The target is a polyketide cyclase from unclassified Candidatus Rokubacteria, possibly one domain of it.

Target sequence: MRWFTLDRVDLDYGRTGPHRVCHAAVLDVPPARVFEVLTGDGWLEWFPDMRQIEWSPPRGVGGTRHVRLGHSEARERFLAWEPATRFAFSVERSTVRALKAILVDFRLTPIADGRRARVDLCWHYELRGAWRPLHFLVRRRFRVIVEAALAGLEKFVNARSVDRDMAG

Starting minibinder: EEEEEEEEEEEEDTKEDLEEDLEFLLQLKEFLEEEEEEVRERSHHNGHDFDFEFMWIEFVKMFLEMMLKKVKKALQ

This is the structural model for those sequences.
């Protein structure tokens, strides 16, 4: 298994990067509850094809996470860890050479006096030069993943709307 | 004898590099096949729009197959 190093990016990449795929959903729980789910191990259930997740300290900015998504693996570094507001990370290494850079950015907004949350998920990315002719196909695939991720998150949250034991 | 300091030069693609590329290309191929099926199912009896969508998909498919062929040949 071969690992490739991606470009190191910061939160400004969401503004300066060349490509993005975004989707939004409204969930019937407060933003703080959504943040607890995003920072827990429920990803194995709600995120498409998440097969393995290992968190490395700290629990916050500068921490990392190793994930296996289907046949691909990545090491993610947290860039935003803001309870009830924002959870974002970049991929620093992966088994997918095609990816030059990627930032995953979850933004949470309170609605209905904080009883519900709007979740905006954006994947910001760039492909290495040799892979750019396939950009349209990669973008379509990312769009399907981002949409399925928010649908899975909504289903997961509805099934566990008052259960906080997974955060422990 | 003199010892030479050799800096490691950037290597050409390794077998492991190409195997990861192949895995990703095969995943993209599977996804494209799903997209082709959806386009075919949503096609209407509008020949001009239908032809354009198939041309676009065929164009992407050509690039994907070219890359697959290149990677598979290099792995032989």
């Amino acid at each position: 298994m071969r690992w490739f190093t991606l470009d190191r990016v910061d939160l400004d990449y969401g503004r300066t990067g060349p490509h993005r795929v975004c989707h939004a959903a409204v969930l019937d729980v407060p933003p703080a509850r959504v943040f607890e789910v995003l920072t827990g191990d429920g990803w194995l259930e709600w995120f498409p094809d998440m097969r393995q997740i290992e968190w490395s300290p700290p629990r916050g900015v500068g921490g990392t996470r190793h994930v296996r998504l289907g046949h691909s693996e990545a090491r993610e570094r947290f860039l935003a860890w803001e309870p009830a507001t924002r959870f974002a990370f970049s991929v620093e290494r992966s088994t997918v050479r095609a990816l030059k850079a990627i930032l995953v950015d979850f933004r949470l907004t309170p609605i209905a006096d904080g009883r519900r949350a709007r979740v905006d998920l954006c994947w910001h990315y760039e492909l290495r030069g040799a892979w750019r002719p396939l950009h349209f196909l990669v973008r379509r695939r990312f769009r399907v993943i981002v949409e399925a991720a928010l649908a899975g998150l909504e289903k997961f949250v509805n099934a566990r709307s008052v259960d906080r034991d997974m955060a422990g | 004898e003199e010892e030479e300091e050799e800096e490691e030069e950037e290597e050409e693609d390794t077998k492991e590099d190409l195997e990861e590329d192949l895995e990703f290309l095969l995943q993209l191929k599977e996804f494209l096949e799903e997209e082709e099926e959806e386009v075919r199912e949503r096609s209407h009896h509008n020949g001009h729009d239908f032809d354009f969508e198939f041309m676009w998909i065929e164009f992407v498919k050509m690039f994907l197959e070219m890359m697959l062929k290149k990677v598979k040949k290099a792995l032989q």

All structures and binding changes described here are computed predictions, and none is confirmed by measurement.

The D17I variant, modelled in complex with the target, is seemingly a much weaker binder. In the baseline, initially the starting design, D17 on the first helix forms a salt bridge with target R2 and lies against target F4 and R97. Isoleucine cannot pair with either arginine, which may be why the variant has no reliable bound pose.

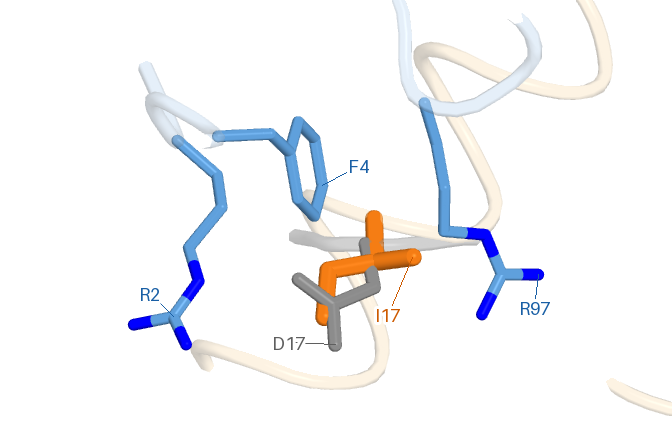
D17I beside target R2, F4 and R97, with the old side chain gray, the new one orange and target residues blue. Here and below, any dashes link polar atoms that lie close in one sampled model; the text follows the consensus of the predictions, so the two can differ.

Following E20D, the binder is predicted to bind far more weakly. E20, on the first helix, hydrogen-bonds to the backbone of target R2 and packs against R2 and F4. Aspartate keeps the charge and the hydrogen bond but loses the packing, suggesting that glutamate's extra methylene matters. The baseline is unchanged.

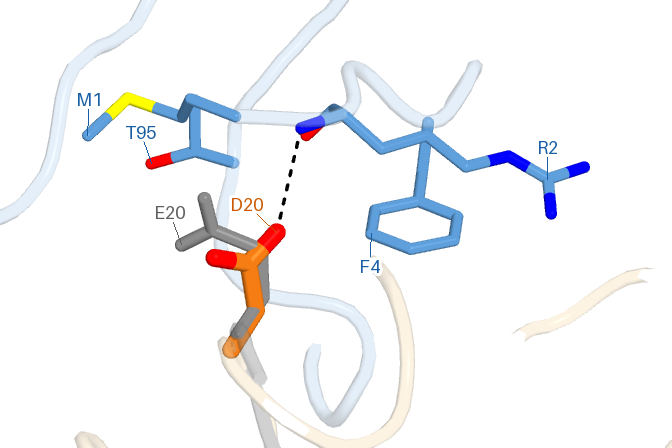
E20D with target M1, R2, F4 and T95.

Modelling W56L suggests poorer binding. On the second helix, leucine still touches target F136, as tryptophan does, though it offers less surface and no aromatic ring. Elsewhere, binder D21 and F63 gain packing on target R97 and L134 respectively, while binder E20 loses its hold on target R2 and F4. The cost may therefore be partly indirect, and W56 stays.

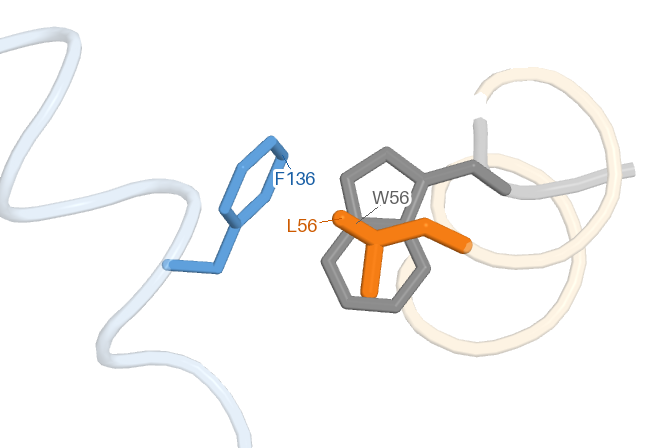
W56L next to target F136.

Predicted affinity for the D13E+F24M+M67I variant goes down sharply. In the baseline, loop residue D13 pairs with target R97, F24 on the first helix sits against target V96, A98 and W131, and M67 on the second covers target W131 and L134. Losing the F24 ring could loosen this hydrophobic cluster, but the variant cannot be placed with confidence and no substitution can be singled out.

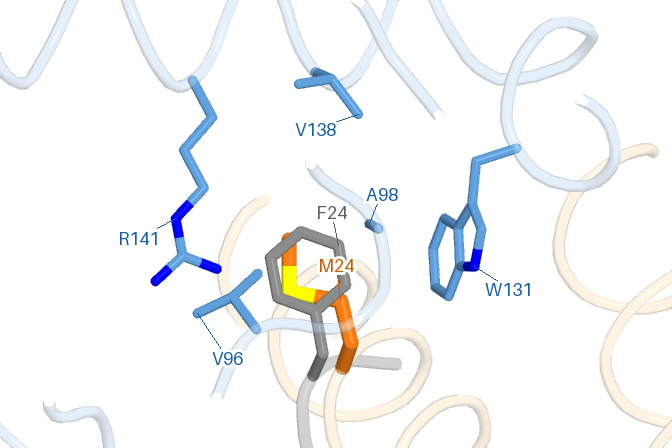
F24M among target V96, A98, W131, V138 and R141.

The E20R+D21Y+E23R substitutions greatly reduce predicted affinity, and no dependable pose emerges. They remove three acids from the first helix: E20, which holds target R2 and F4; D21, which pairs with target R97 and touches W131; and E23, which rests on target H71. Bringing two arginines toward a surface already carrying R2 and R97 plausibly turns attraction into repulsion.

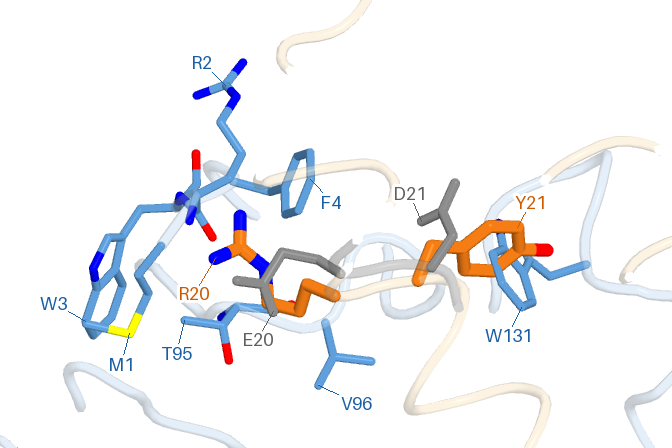
E20R and D21Y laid onto the baseline pose, near target R2, F4, V96 and W131.

Here D21S+E23Q is examined. Modelled binding is strongly diminished by it. S21 still touches target W131 but cannot make the salt bridge to target R97, and Q23 has no lasting contact in place of the one with target H71. Binder D13 also loses its bridge to R97, while binder F63 gains target L134. Leaving R97 without either salt bridge is a likely cost, and the baseline stands.

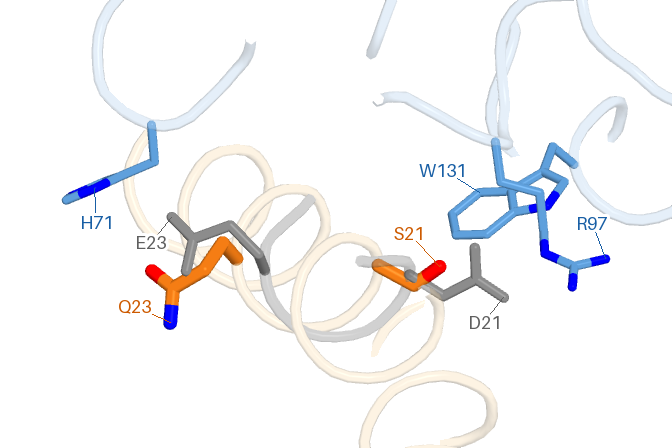
D21S and E23Q with target H71, R97 and W131.

The D13E+L64F variant appears in the model to be a far weaker binder. D13E lengthens the acid that pairs with target R97, and L64F puts a rigid ring where the second helix meets target L134. Either could upset the fit, but without a trustworthy pose the contacts cannot say which.

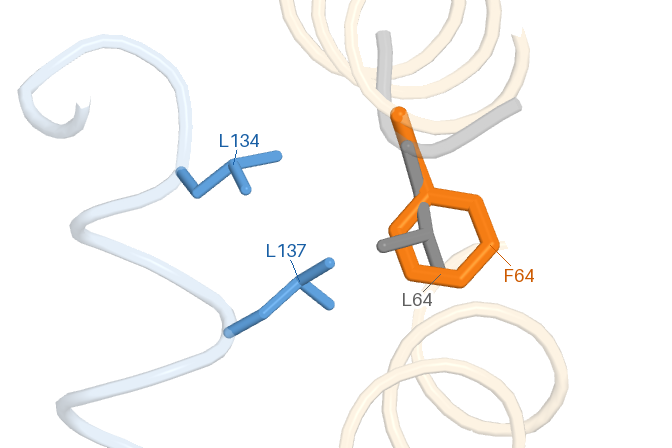
L64F beside target L134 and L137.

Following E20D+V60S, the binder is expected to bind more weakly. D20 only grazes target M1, R2 and F4, and binder D17 loses its packing on F4. On the second helix, S60 touches target L137 as valine does, although a hydroxyl is a less natural partner for leucine. The contacts do not explain why this pair fares less badly than E20D alone, and neither substitution is kept.

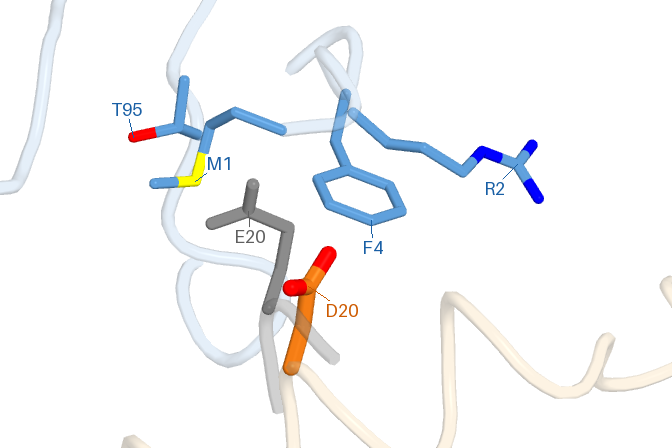
E20D near target M1, R2, F4 and T95.

Modelling F31L+V60L suggests much poorer binding. F31, on the first helix, spans target L137, R140, R141 and V144, whereas leucine reaches only the arginines. L60 gives up target L137 and merely brushes P133. Further away, binder E20 moves its hydrogen bond from target R2 to S72, and binder D17 trades its R2 salt bridge and F4 packing for a bond to the R2 backbone. Uncovering L137 may let the whole binder shift.

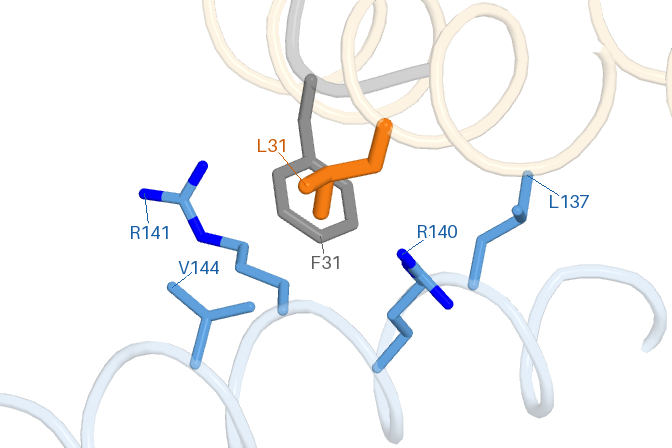
F31L against target L137, R140, R141 and V144.

Predicted affinity for the V60Y variant goes up. Where valine touches only target L137, tyrosine packs against L134, F136 and L137 and hydrogen-bonds to the backbone of target P133. Binder F63 gains target L134, and binder L64 moves from L134 to L137. A large ring with a polar tip seems to suit this hydrophobic patch and its accessible backbone. V60Y enters the baseline.

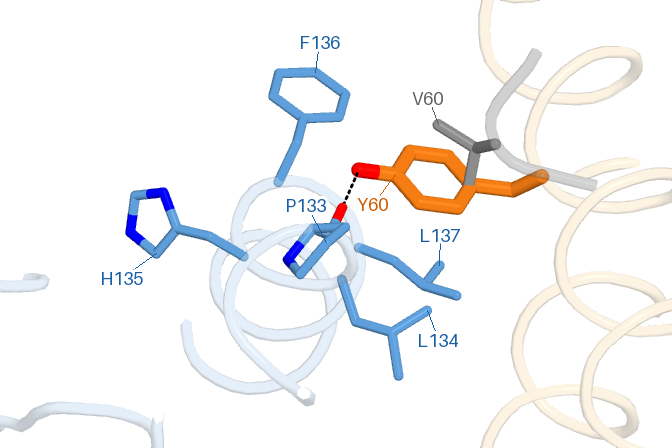
V60Y with target P133, L134, H135, F136 and L137.

The F63L+M67Y substitutions enhance predicted affinity. L63 keeps the contacts with target P133 and L134, while Y67 retains target W131 and L134 and adds a hydrogen bond to the backbone of target A130. Binder L64 regains L134, and binder R42 no longer sits close to the like charge of target R140, although binder Y60 loses its hydrogen bond. The smaller leucine may give the tyrosines room, but the gain belongs to the pair, and both are carried forward.

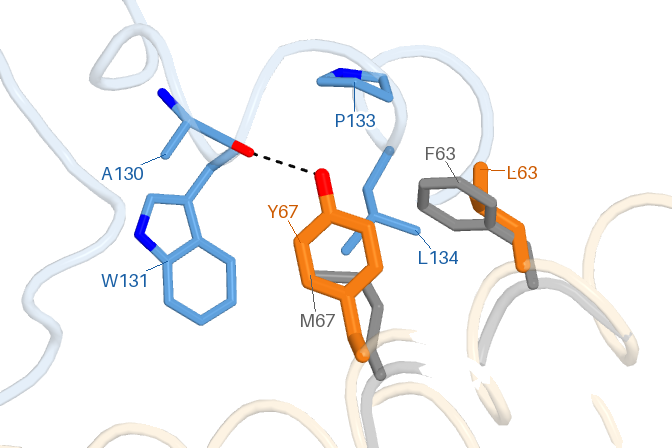
M67Y and F63L with target A130, W131, P133 and L134.

Here E20F+W56L is examined. Computed binding is greatly diminished by it, with no convincing pose. Phenylalanine cannot make the E20 side-chain hydrogen bond to target R2, and leucine replaces a tryptophan that now lies against both target F136 and R140. W56L is unfavorable alone in the starting design, so both substitutions may contribute.

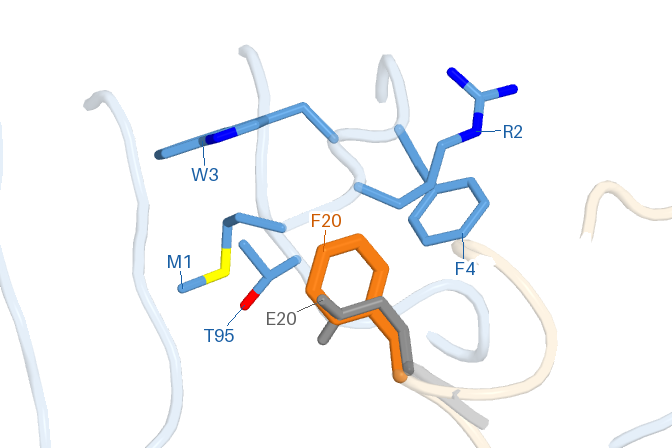
E20F laid onto the baseline pose, near target M1, R2, W3, F4 and T95.

The E16D+E20L+L63F variant, modelled with the target, is seemingly a much weaker binder. On the first helix, D16 hardly reaches target R2, which glutamate packs against. L20 touches target R2, F4 and T95 but forms no hydrogen bond, and the restored F63 only skims target P133 and L134. Hydrophobic contact at position 20 apparently cannot offset these combined losses, so the baseline holds.

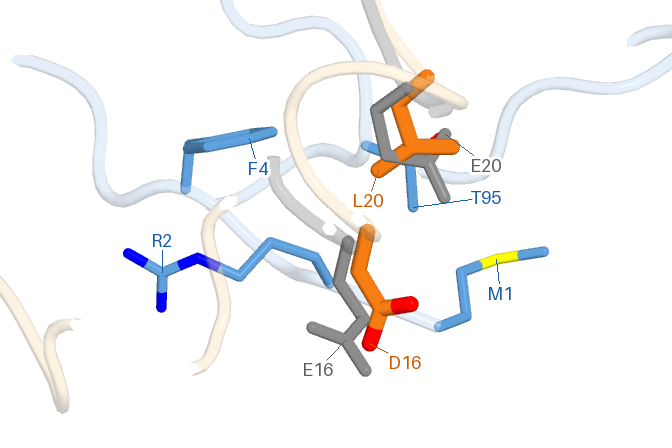
E20L and E16D with target M1, R2, F4 and T95.

Following D13S+W56R+L63Y, binding is predicted to be far weaker. S13 hydrogen-bonds to target R97, which D13 scarcely touches in this baseline. However, R56 replaces packing on target F136 and R140 with a positive charge beside R140, and Y63 keeps target P133 but loses L134. Binder Y60 and L64 also lose L134, and L64 leaves target L137. Repulsion and crowding probably both disturb the second helix, and the variant is set aside.

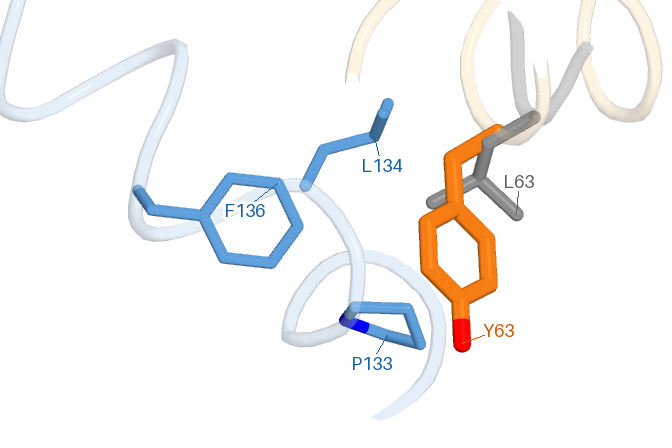
L63Y near target P133, L134 and F136.

Modelling E5H+Q27S+W56F suggests better binding. Loop position 5 makes no persistent target contact with either residue, and S27 on the first helix preserves glutamine's hydrogen bond to target R141. F56 keeps target F136 and R140 and adds L137, so a compact ring may fit more closely, though its effect is not isolated. All three substitutions join the baseline.

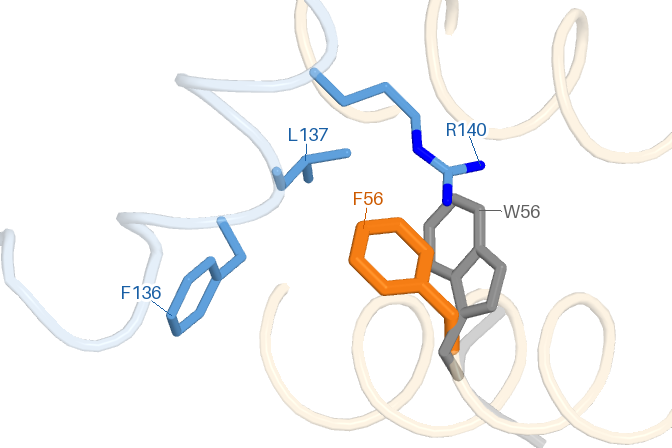
W56F with target F136, L137 and R140.

The best design overall carries E5H+Q27S+W56F+V60Y+F63L+M67Y. It is predicted to bind far better than the starting design, through a confidently modelled interface in which Y60 again bonds to the backbone of target P133 and binder E53 pairs with target R140.

Final sequence: EEEEHEEEEEEEDTKEDLEEDLEFLLSLKEFLEEEEEEVRERSHHNGHDFDFEFMFIEFYKMLLEMYLKKVKKALQ

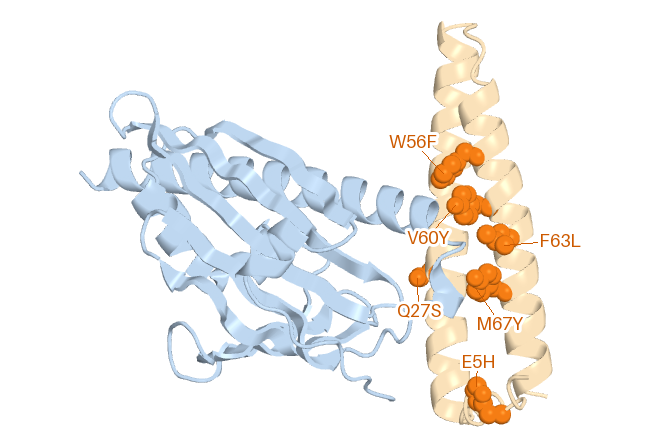
The final complex, with the target pale blue, the binder pale orange and side chains that differ from the start as orange spheres.

The predictions favor a binder that meets the target's arginines with acids and covers its hydrophobic stretch from W131 to V144. Binder D17 pairs with target R2, binder D13 and D21 with target R97, and binder E35 and E53 with target R140. Position 20 favors glutamate, which combines packing with a backbone hydrogen bond; every variant replacing it is predicted to bind worse. Binder F24 and F31 are best left aromatic, alongside L25, L28 and L32, although the evidence for the rings comes from combined substitutions. Position 27 can bond to target R141 with either serine or glutamine.

On the second helix, the predictions favor tyrosine at 60, the one gain isolated by a single substitution, together with phenylalanine at 56, leucine at 63 and 64, and tyrosine at 67. The rings cover target W131, L134, F136 and L137, while the tyrosines also bond to the target backbone. The models argue against removing or shortening the acids facing target R2 and R97, placing positive charge near the target's arginines, using leucine at 56, or putting bulky rings at 63 or 64.